Engineer: The target is a Listeria fibronectin type III domain-containing protein: MATTTTKVYDIKFNGNIVTTYQKSGSYKIDNLAPDTNYQIQVRTRTKTVDDTEPANPKITFSGVSEWTAPINVKTQESAVALA

The starting antibody Fv, numbered sequentially along each chain, is: VH: QVQLVQSGAEVKKPGSSVKVSCKASGGTSNIAANGWVRQAPGQGLEWVGSVNSLFGLPNYARKFQGRVTITADKSSNIAYMELTSLRFEDTAVYYCARPDDDNSIYLFGFGGSESTVWGQGTTVTVSS VL: QSALTQPPSASGSPGQSVTISCTGTYNDIGAIDDVSWYQQHAGKVPKLMIFEDNKRPSGVPDRFSGSKSGNTASLTVSGLQAEDEADYYCSSEGNDDDEEVFGGGTKLTVL

Here is the predicted structure of the unmutated complex.
């Protein structure tokens, strides 16, 4: 196998880029205030791995998409709301 | 606290398709990835894939690439797993799962979650 | 065949400690990362016992502990009790493949 492609992601949180080239495994944004609105946007990039020389793989990135429209998300209320 | 309720058992013929639903209720919307895990009779757990419920960004195990579609509808809080070209070895209980963490927003996967909620399971039997 | 190798069985007497290993076995999985451990009693849904390698969810007894060294994670169950008899699965995130993987499972018998 010489060349593979996958998607990686950039994430914008309240207008600020908080991660780039994020793989789609696990990603969380924690330590947030309760009962609070936040805005999230994402865009994709294409990661290409050329493994023709396995000891020296070449990695390139391309195909940066536009950012999604912002989506508002609201954290749960404080621990009282869990009852 | 979120609860996950899955659609009922299905009996399917080889070569057909099944679509299992998983509705989240009771909790409020931290954005969470919806994961799918199956367990064949007498076998271990096997990850099928996941989807980000906000942006609909799926991730599939290689074994299922091309046969599985995992989607989520944020407006209804329902996630779906559709498996096509069914084979006898697809007979299994299919579980949905997601994190249930109050102070976090999960965009991908549910690894590293402090709390994971599982649906009750949906038995899919592939029989001629 | 799982990308994470667990022993198929383990056993101990009440009050003893048992350690279950979980080792990555494929090059394309890379190092194991964000290891979780799940307990499953017969006919029940899995229950999270350990997350982020060594952290316990609320309500999980502290006799369950996790550790990770190199490409091997371990679940240790001390002070074994009869109700600990169950199947145990590790899981890990893959490196660049964005996959979650489960181990093949270990049947723990309390003698």
């Amino acid at each position: 196998m010489a060349t593979t492609t996958t998607k990686v992601y950039d994430i914008k949180f309240n207008g600020n880029i908080v991660t780039t080239y994020q793989k789609s495994g696990s990603y969380k944004i924690d330590n947030l205030a309760p009962d609070t609105n936040y805005q999230i946007q994402v865009r994709t990039r294409t990661k290409t791995v050329d493994d023709t020389e396995p000891a020296n793989p070449k990695i390139t990135f391309s195909g940066v998409s536009e950012w999604t429209a912002p989506i508002n998300v609201k954290t749960q209320e404080s621990a009282v709301a869990l009852a | 606290q979120v609860q996950l309720v899955q659609s009922g058992a299905e009996v399917k013929k080889p070569g057909s398709s099944v679509k299992v639903s998983c509705k989240a209720s009771g909790g409020t919307s931290n954005i969470a990835a919806n994961g799918w895990v199956r367990q064949a009779p007498g076998q271990g757990l096997e990850w099928v894939g996941s989807v980000n419920s906000l942006f609909g960004l799926p991730n599939y195990a290689r074994k299922f690439q091309g046969r599985v579609t995992i989607t989520a509808d944020k407006s209804s809080n329902i996630a779906y797993m559709e498996l096509t070209s069914l084979r006898f070895e697809d007979t299994a209980v299919y579980y949905c799962a997601r994190p249930d963490d109050d102070n976090s927003i999960y965009l991908f996967g549910f690894g590293g979650s402090e709390s994971t909620v599982w649906g009750q399971g949906t038995t899919v039997t592939v029989s001629s | 065949q799982s990308a994470l190798t667990q022993p198929p069985s383990a056993s101990g007497s009440p009050g003893q400690s048992v350690t279950i290993s979980c080792t990555g076995t494929y090059n394309d999985i890379g190092a194991i990362d964000d290891v979780s451990w799940y307990q499953q009693h017969a006919g029940k849904v899995p229950k999270l016992m350990i997350f982020e390698d060594n952290k316990r969810p609320s309500g999980v007894p502290d006799r369950f502990s996790g550790s990770k060294s190199g490409n091997t994670a371990s679940l240790t169950v001390s002070g074994l009790q009869a109700e600990d008899e169950a199947d145990y699965y590790c899981s890990s995130e893959g490196n660049d493949d964005d996959e979650e993987v489960f181990g093949g499972g270990t049947k723990l018998t309390v003698l």

Analyst: Every structure and binding outcome here comes from computation rather than experiment.

Engineer: Does changing heavy-chain asparagine 30 to serine, phenylalanine 55 to valine, isoleucine 105 to leucine and glycine 112 to serine enhance binding?

Analyst: No, predicted binding is about the same, so the starting design remains the reference. In CDR-H2, Val55 loses the packing on target Ile40, Val42 and Ile71. In CDR-H3, Leu105 trades target Ile40 for Thr75. Losses and gains may cancel.

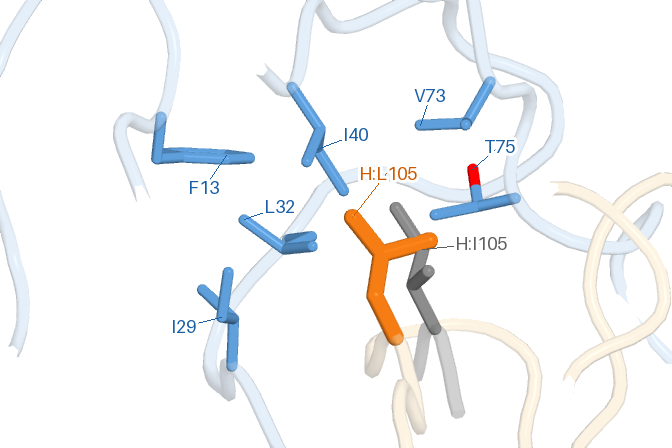
Heavy-chain isoleucine 105 to leucine near target Leu32, Ile40 and Val73, with the old side chain gray, the new orange and the target blue. Only one of the repeated predictions is pictured each time, with dashes for its possible hydrogen bonds; the description keeps to bonds found in a majority of the models.

Engineer: Any benefit from heavy-chain leucine 107 to phenylalanine?

Analyst: Yes, a large predicted benefit, and this becomes the reference. This CDR-H3 residue keeps target Ile11, Tyr27 and Ile40 and adds Ile29 as the pose shifts. The broad ring probably fills that hydrophobic patch better.

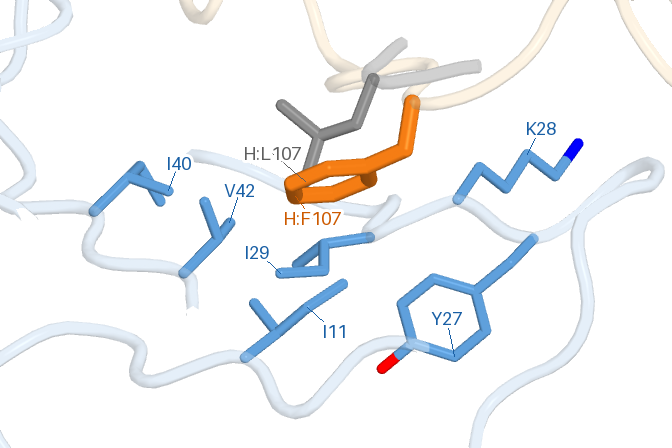
Heavy-chain leucine 107 to phenylalanine near target Ile11, Tyr27, Ile29 and Ile40.

Engineer: Do heavy-chain asparagine 30 to serine and light-chain aspartate 34 to glutamate reduce affinity?

Analyst: Yes, predicted affinity falls. Ser30 in CDR-H1 loses only glancing contacts, and Glu34 in CDR-L1 still hydrogen-bonds to target Ser26. Heavy-chain Ile105 loses target Val73, but neither change can be singled out.

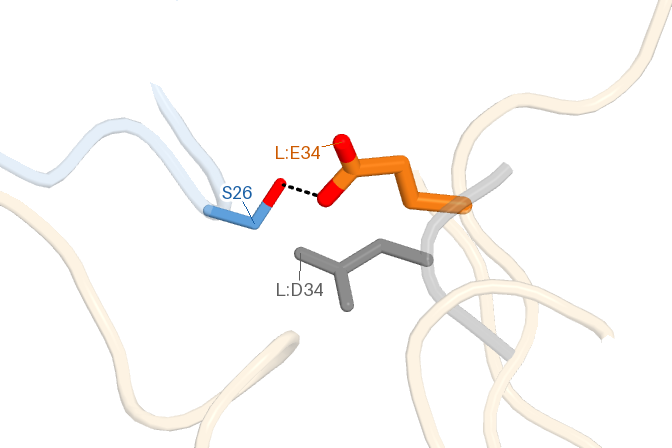
Light-chain aspartate 34 to glutamate beside target Ser26.

Engineer: Does binding improve with heavy-chain aspartate 102 to lysine and tyrosine 106 to phenylalanine, plus light-chain glutamate 93 to aspartate and glutamate 100 to arginine?

Analyst: Yes, it improves in the model, and the reference takes all four. Lys102 adds a hydrogen bond to target Gln76, while Phe106 stays against target Lys28. In CDR-L3, the shorter Asp93 swaps a salt bridge with target Lys23 for hydrogen bonds to Ser26, which Arg100 only grazes. The new bonds may help, though the credit can't be divided.

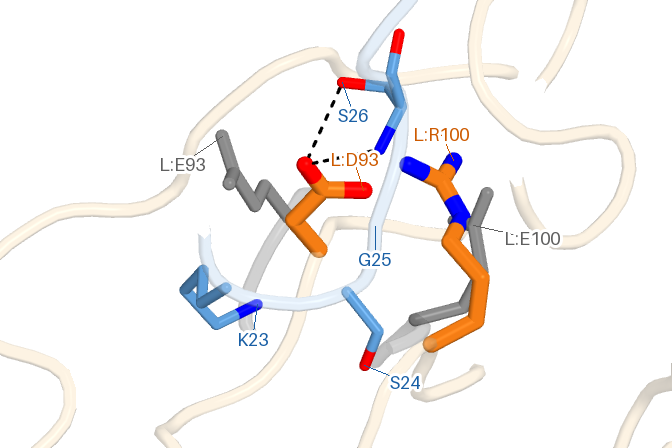
Light-chain glutamate 93 to aspartate and glutamate 100 to arginine near target Lys23, Gly25 and Ser26.

Engineer: Any benefit from heavy-chain asparagine 103 to arginine, phenylalanine 107 to leucine and glycine 111 to leucine, with light-chain aspartate 34 to leucine?

Analyst: None. The set is a large predicted liability. Arg103 retains the backbone bonds to target Asn31 and Leu32, but nonpolar Leu34 cannot hydrogen-bond to target Ser26. Leu107 reaches the same hydrophobic residues without a ring. Several changes could contribute.

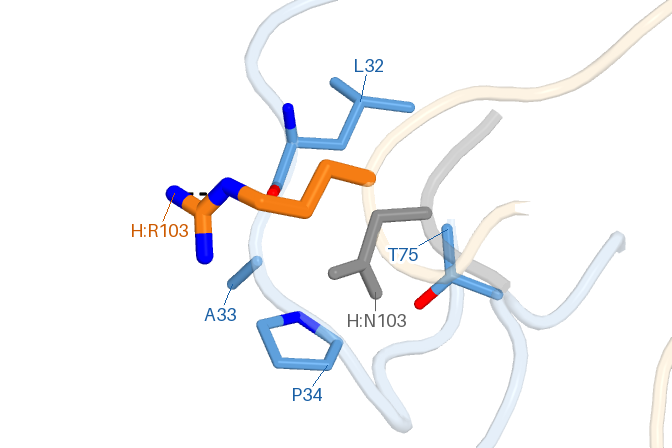
Heavy-chain asparagine 103 to arginine near target Leu32, Ala33 and Pro34.

Engineer: Does heavy-chain phenylalanine 107 to leucine alone reduce affinity?

Analyst: Yes, predicted affinity drops sharply. Leu107 gains a backbone bond to target Tyr27 but loses Ile29. Since leucine touches Ile29 in the previous variant, the ring's overall fit probably matters more than that one contact.

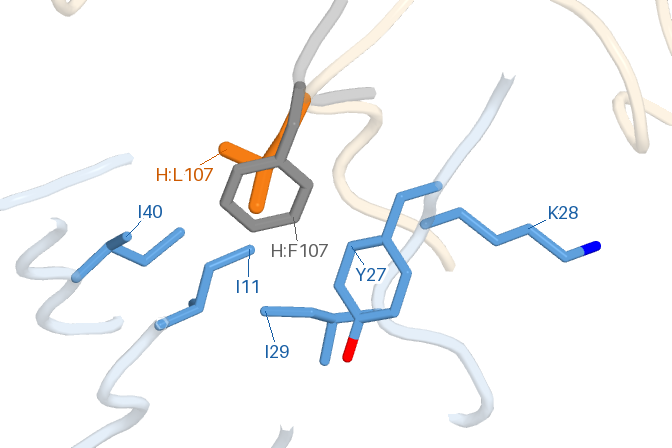
Heavy-chain phenylalanine 107 to leucine near target Ile11, Tyr27, Ile29 and Ile40.

Engineer: Does heavy-chain leucine 57 to isoleucine enhance binding?

Analyst: No, modelled binding is essentially unaltered, and the reference stands. These similarly sized hydrophobic side chains both rest on target Tyr9 from CDR-H2.

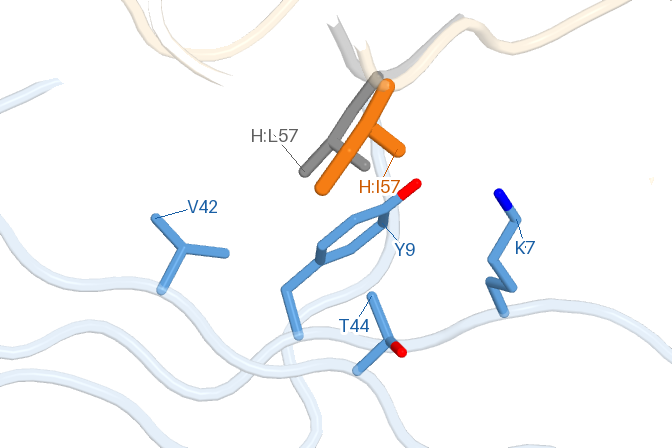
Heavy-chain leucine 57 to isoleucine near target Tyr9 and Val42.

Engineer: Any gain from heavy-chain asparagine 103 to glycine and phenylalanine 107 to isoleucine, with light-chain glycine 94 to threonine and glutamate 99 to aspartate?

Analyst: None, and the predicted loss is large. Ile107 no longer reaches target Ile11 or Ile29, Gly103 stops packing on target Leu32, and Asp99 loses target Ser24. Thinner packing is a plausible cause.

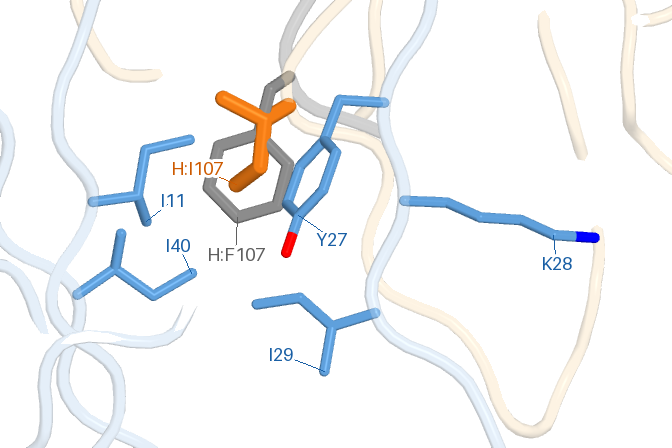
Heavy-chain phenylalanine 107 to isoleucine near target Ile11, Tyr27, Ile29 and Ile40.

Engineer: Does affinity fall with heavy-chain isoleucine 31 to valine, isoleucine 105 to methionine and phenylalanine 107 to methionine, plus light-chain asparagine 95 to glutamate?

Analyst: Yes, computed affinity falls steeply. Met105 additionally reaches target Phe13 and Tyr38, but Met107 loses target Ile29, and the smaller Val31 only brushes target Val73. This fits a preference for the ring at 107 without isolating it.

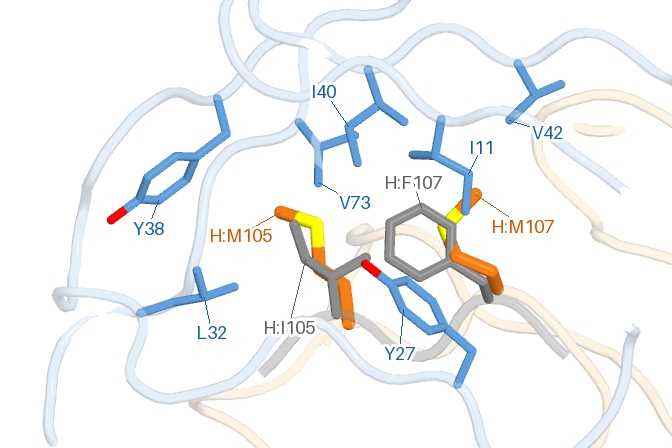
Heavy-chain isoleucine 105 and phenylalanine 107, each to methionine, near target Ile11, Tyr27, Tyr38 and Ile40.

Engineer: Do heavy-chain phenylalanine 106 to leucine and light-chain aspartate 98 to asparagine enhance binding?

Analyst: No, predicted binding barely moves, so neither is kept. Leu106 still lies against target Lys28, suggesting that a ring is optional here. Asp98 has only a faint contact with target Lys23 to lose.

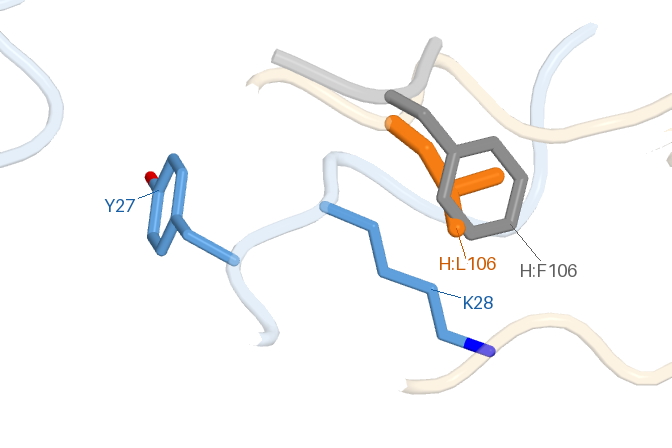
Heavy-chain phenylalanine 106 to leucine near target Tyr27 and Lys28.

Engineer: Any benefit from heavy-chain isoleucine 105 to leucine and glycine 112 to glutamate?

Analyst: None. They are a major predicted liability. Leu105 loses target Val73, and Glu112 loses glycine's backbone bond to target Lys28. Leu105 is tolerated in the first variant, which casts suspicion on Glu112, but the backgrounds differ.

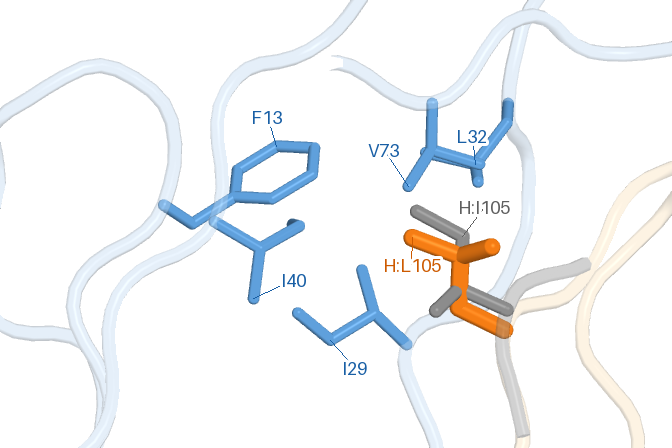
Heavy-chain isoleucine 105 to leucine near target Leu32, Ile40 and Val73.

Engineer: Does heavy-chain asparagine 103 to isoleucine reduce affinity?

Analyst: Yes, greatly, the model predicts. Its backbone bonds to target Asn31 and Leu32 survive, as does packing on Leu32, so its own contacts don't explain the drop. Neighboring heavy-chain Ser104 loses its hydrogen bond to target Asp30, so asparagine may favor a better loop shape.

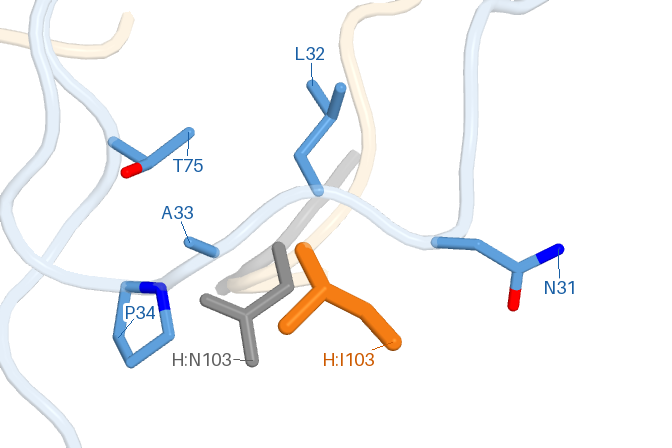
Heavy-chain asparagine 103 to isoleucine near target Asn31, Leu32 and Pro34.

Engineer: Do heavy-chain leucine 57 to isoleucine and proline 58 to histidine enhance binding?

Analyst: Yes, predicted binding improves, and both enter the reference. Ile57 alone is neutral, which points to His58 or the pairing. Like proline, His58 only skims target Tyr9, but heavy-chain Phe55 gains target Val73 and Phe107 gains target Lys28. Removing the rigid proline may let CDR-H2 settle differently.

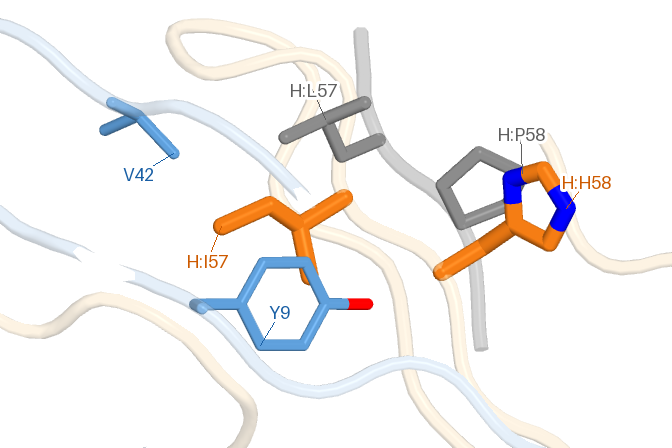
Heavy-chain leucine 57 to isoleucine and proline 58 to histidine near target Tyr9 and Val42.

Engineer: Any benefit from heavy-chain phenylalanine 55 to tyrosine and aspartate 101 to phenylalanine?

Analyst: None. The pair is a predicted liability. Tyr55 keeps target Ile40, Val42, Ile71 and Val73, while Phe101 trades a slight touch on target Lys28 for one on Gln76. A hydroxyl may suit that nonpolar patch poorly, but the contacts don't settle it.

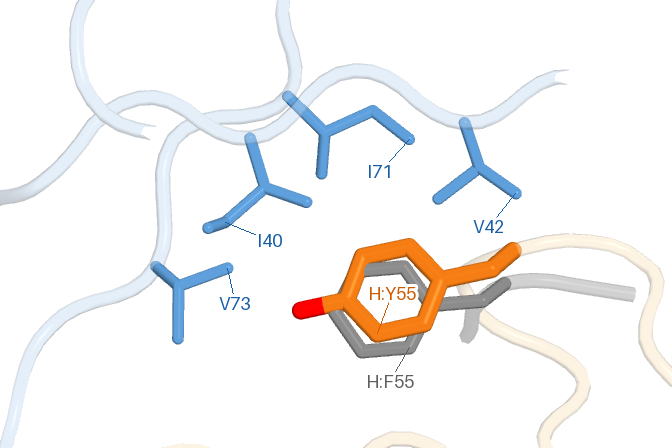
Heavy-chain phenylalanine 55 to tyrosine near target Ile40, Val42, Ile71 and Val73.

Engineer: Is affinity reduced by heavy-chain isoleucine 105 to valine and phenylalanine 106 to isoleucine, with light-chain glutamate 52 to serine and aspartate 98 to glutamate?

Analyst: Yes, expected affinity is lower. The shorter Val105 loses target Leu32 and Val73, while Ile106 keeps target Lys28. Ser52 in CDR-L2 gives up a salt bridge to that lysine, though it also removes a like charge near target Asp30. Either loss could matter, despite new salt bridges elsewhere.

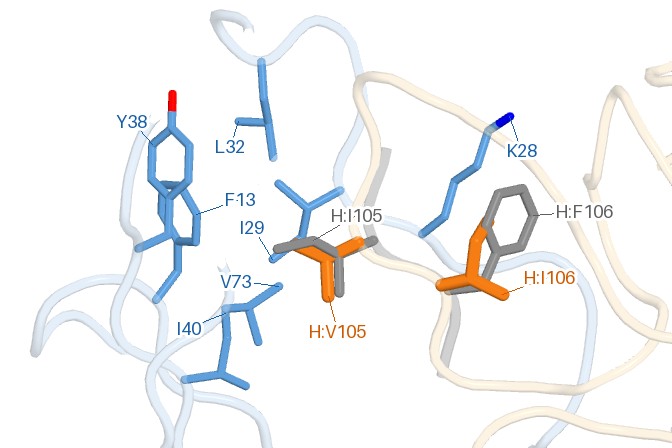
Heavy-chain isoleucine 105 to valine and phenylalanine 106 to isoleucine near target Lys28, Leu32, Ile40 and Val73.

Engineer: Does heavy-chain glycine 112 to phenylalanine enhance binding?

Analyst: No, it weakens predicted binding. The backbone bond to target Lys28 disappears, as with glutamate, and the ring finds no lasting contact. Glycine's flexibility probably permits that bond. Serine is tolerated in the first variant, whose reference lacks it.

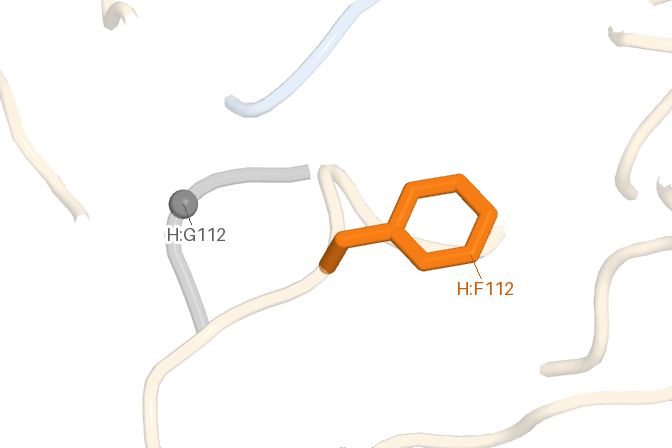
Heavy-chain glycine 112 to phenylalanine, with the old binder overlaid on the new pose and no target residue close enough to draw.

Engineer: Which design is best overall?

Analyst: The current reference, predicted to bind far better than the start. It carries heavy-chain Ile57, His58, Lys102, Phe106 and Phe107, with light-chain Asp93 and Arg100: VH: QVQLVQSGAEVKKPGSSVKVSCKASGGTSNIAANGWVRQAPGQGLEWVGSVNSLFGIHNYARKFQGRVTITADKSSNIAYMELTSLRFEDTAVYYCARPDDKNSIFFFGFGGSESTVWGQGTTVTVSS VL: QSALTQPPSASGSPGQSVTISCTGTYNDIGAIDDVSWYQQHAGKVPKLMIFEDNKRPSGVPDRFSGSKSGNTASLTVSGLQAEDEADYYCSSDGNDDDERVFGGGTKLTVL

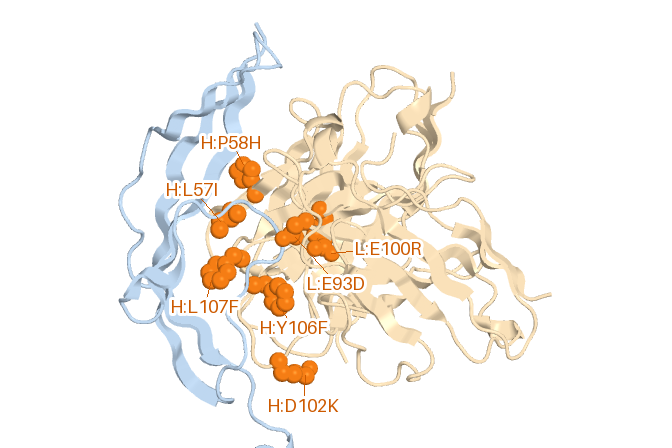
The whole final complex, with the target pale blue, the binder pale orange and changed side chains as orange spheres.

Engineer: What does this target want from a binder?

Analyst: The predictions favor hydrophobic packing led by CDR-H3, above all heavy-chain Phe107 against target Ile11, Tyr27, Ile29 and Ile40. Heavy-chain Ile105 spans target Leu32, Ile40 and Val73, Phe55 covers target Ile40, Val42, Ile71 and Val73, and Phe108 rests on target Tyr9. Heavy-chain positions 57 and 106 accept more than one hydrophobic side chain, and histidine is favored over proline at 58, at least beside Ile57.

Polar contacts surround this core: heavy-chain Asn103 and Gly112 bond through their backbones, light-chain Asp34 and Asp93 hydrogen-bond to target Ser26, and light-chain Glu52 pairs with target Lys28. The predictions argue against aliphatic side chains at heavy-chain 107, replacing Asn103, and bulk at 112.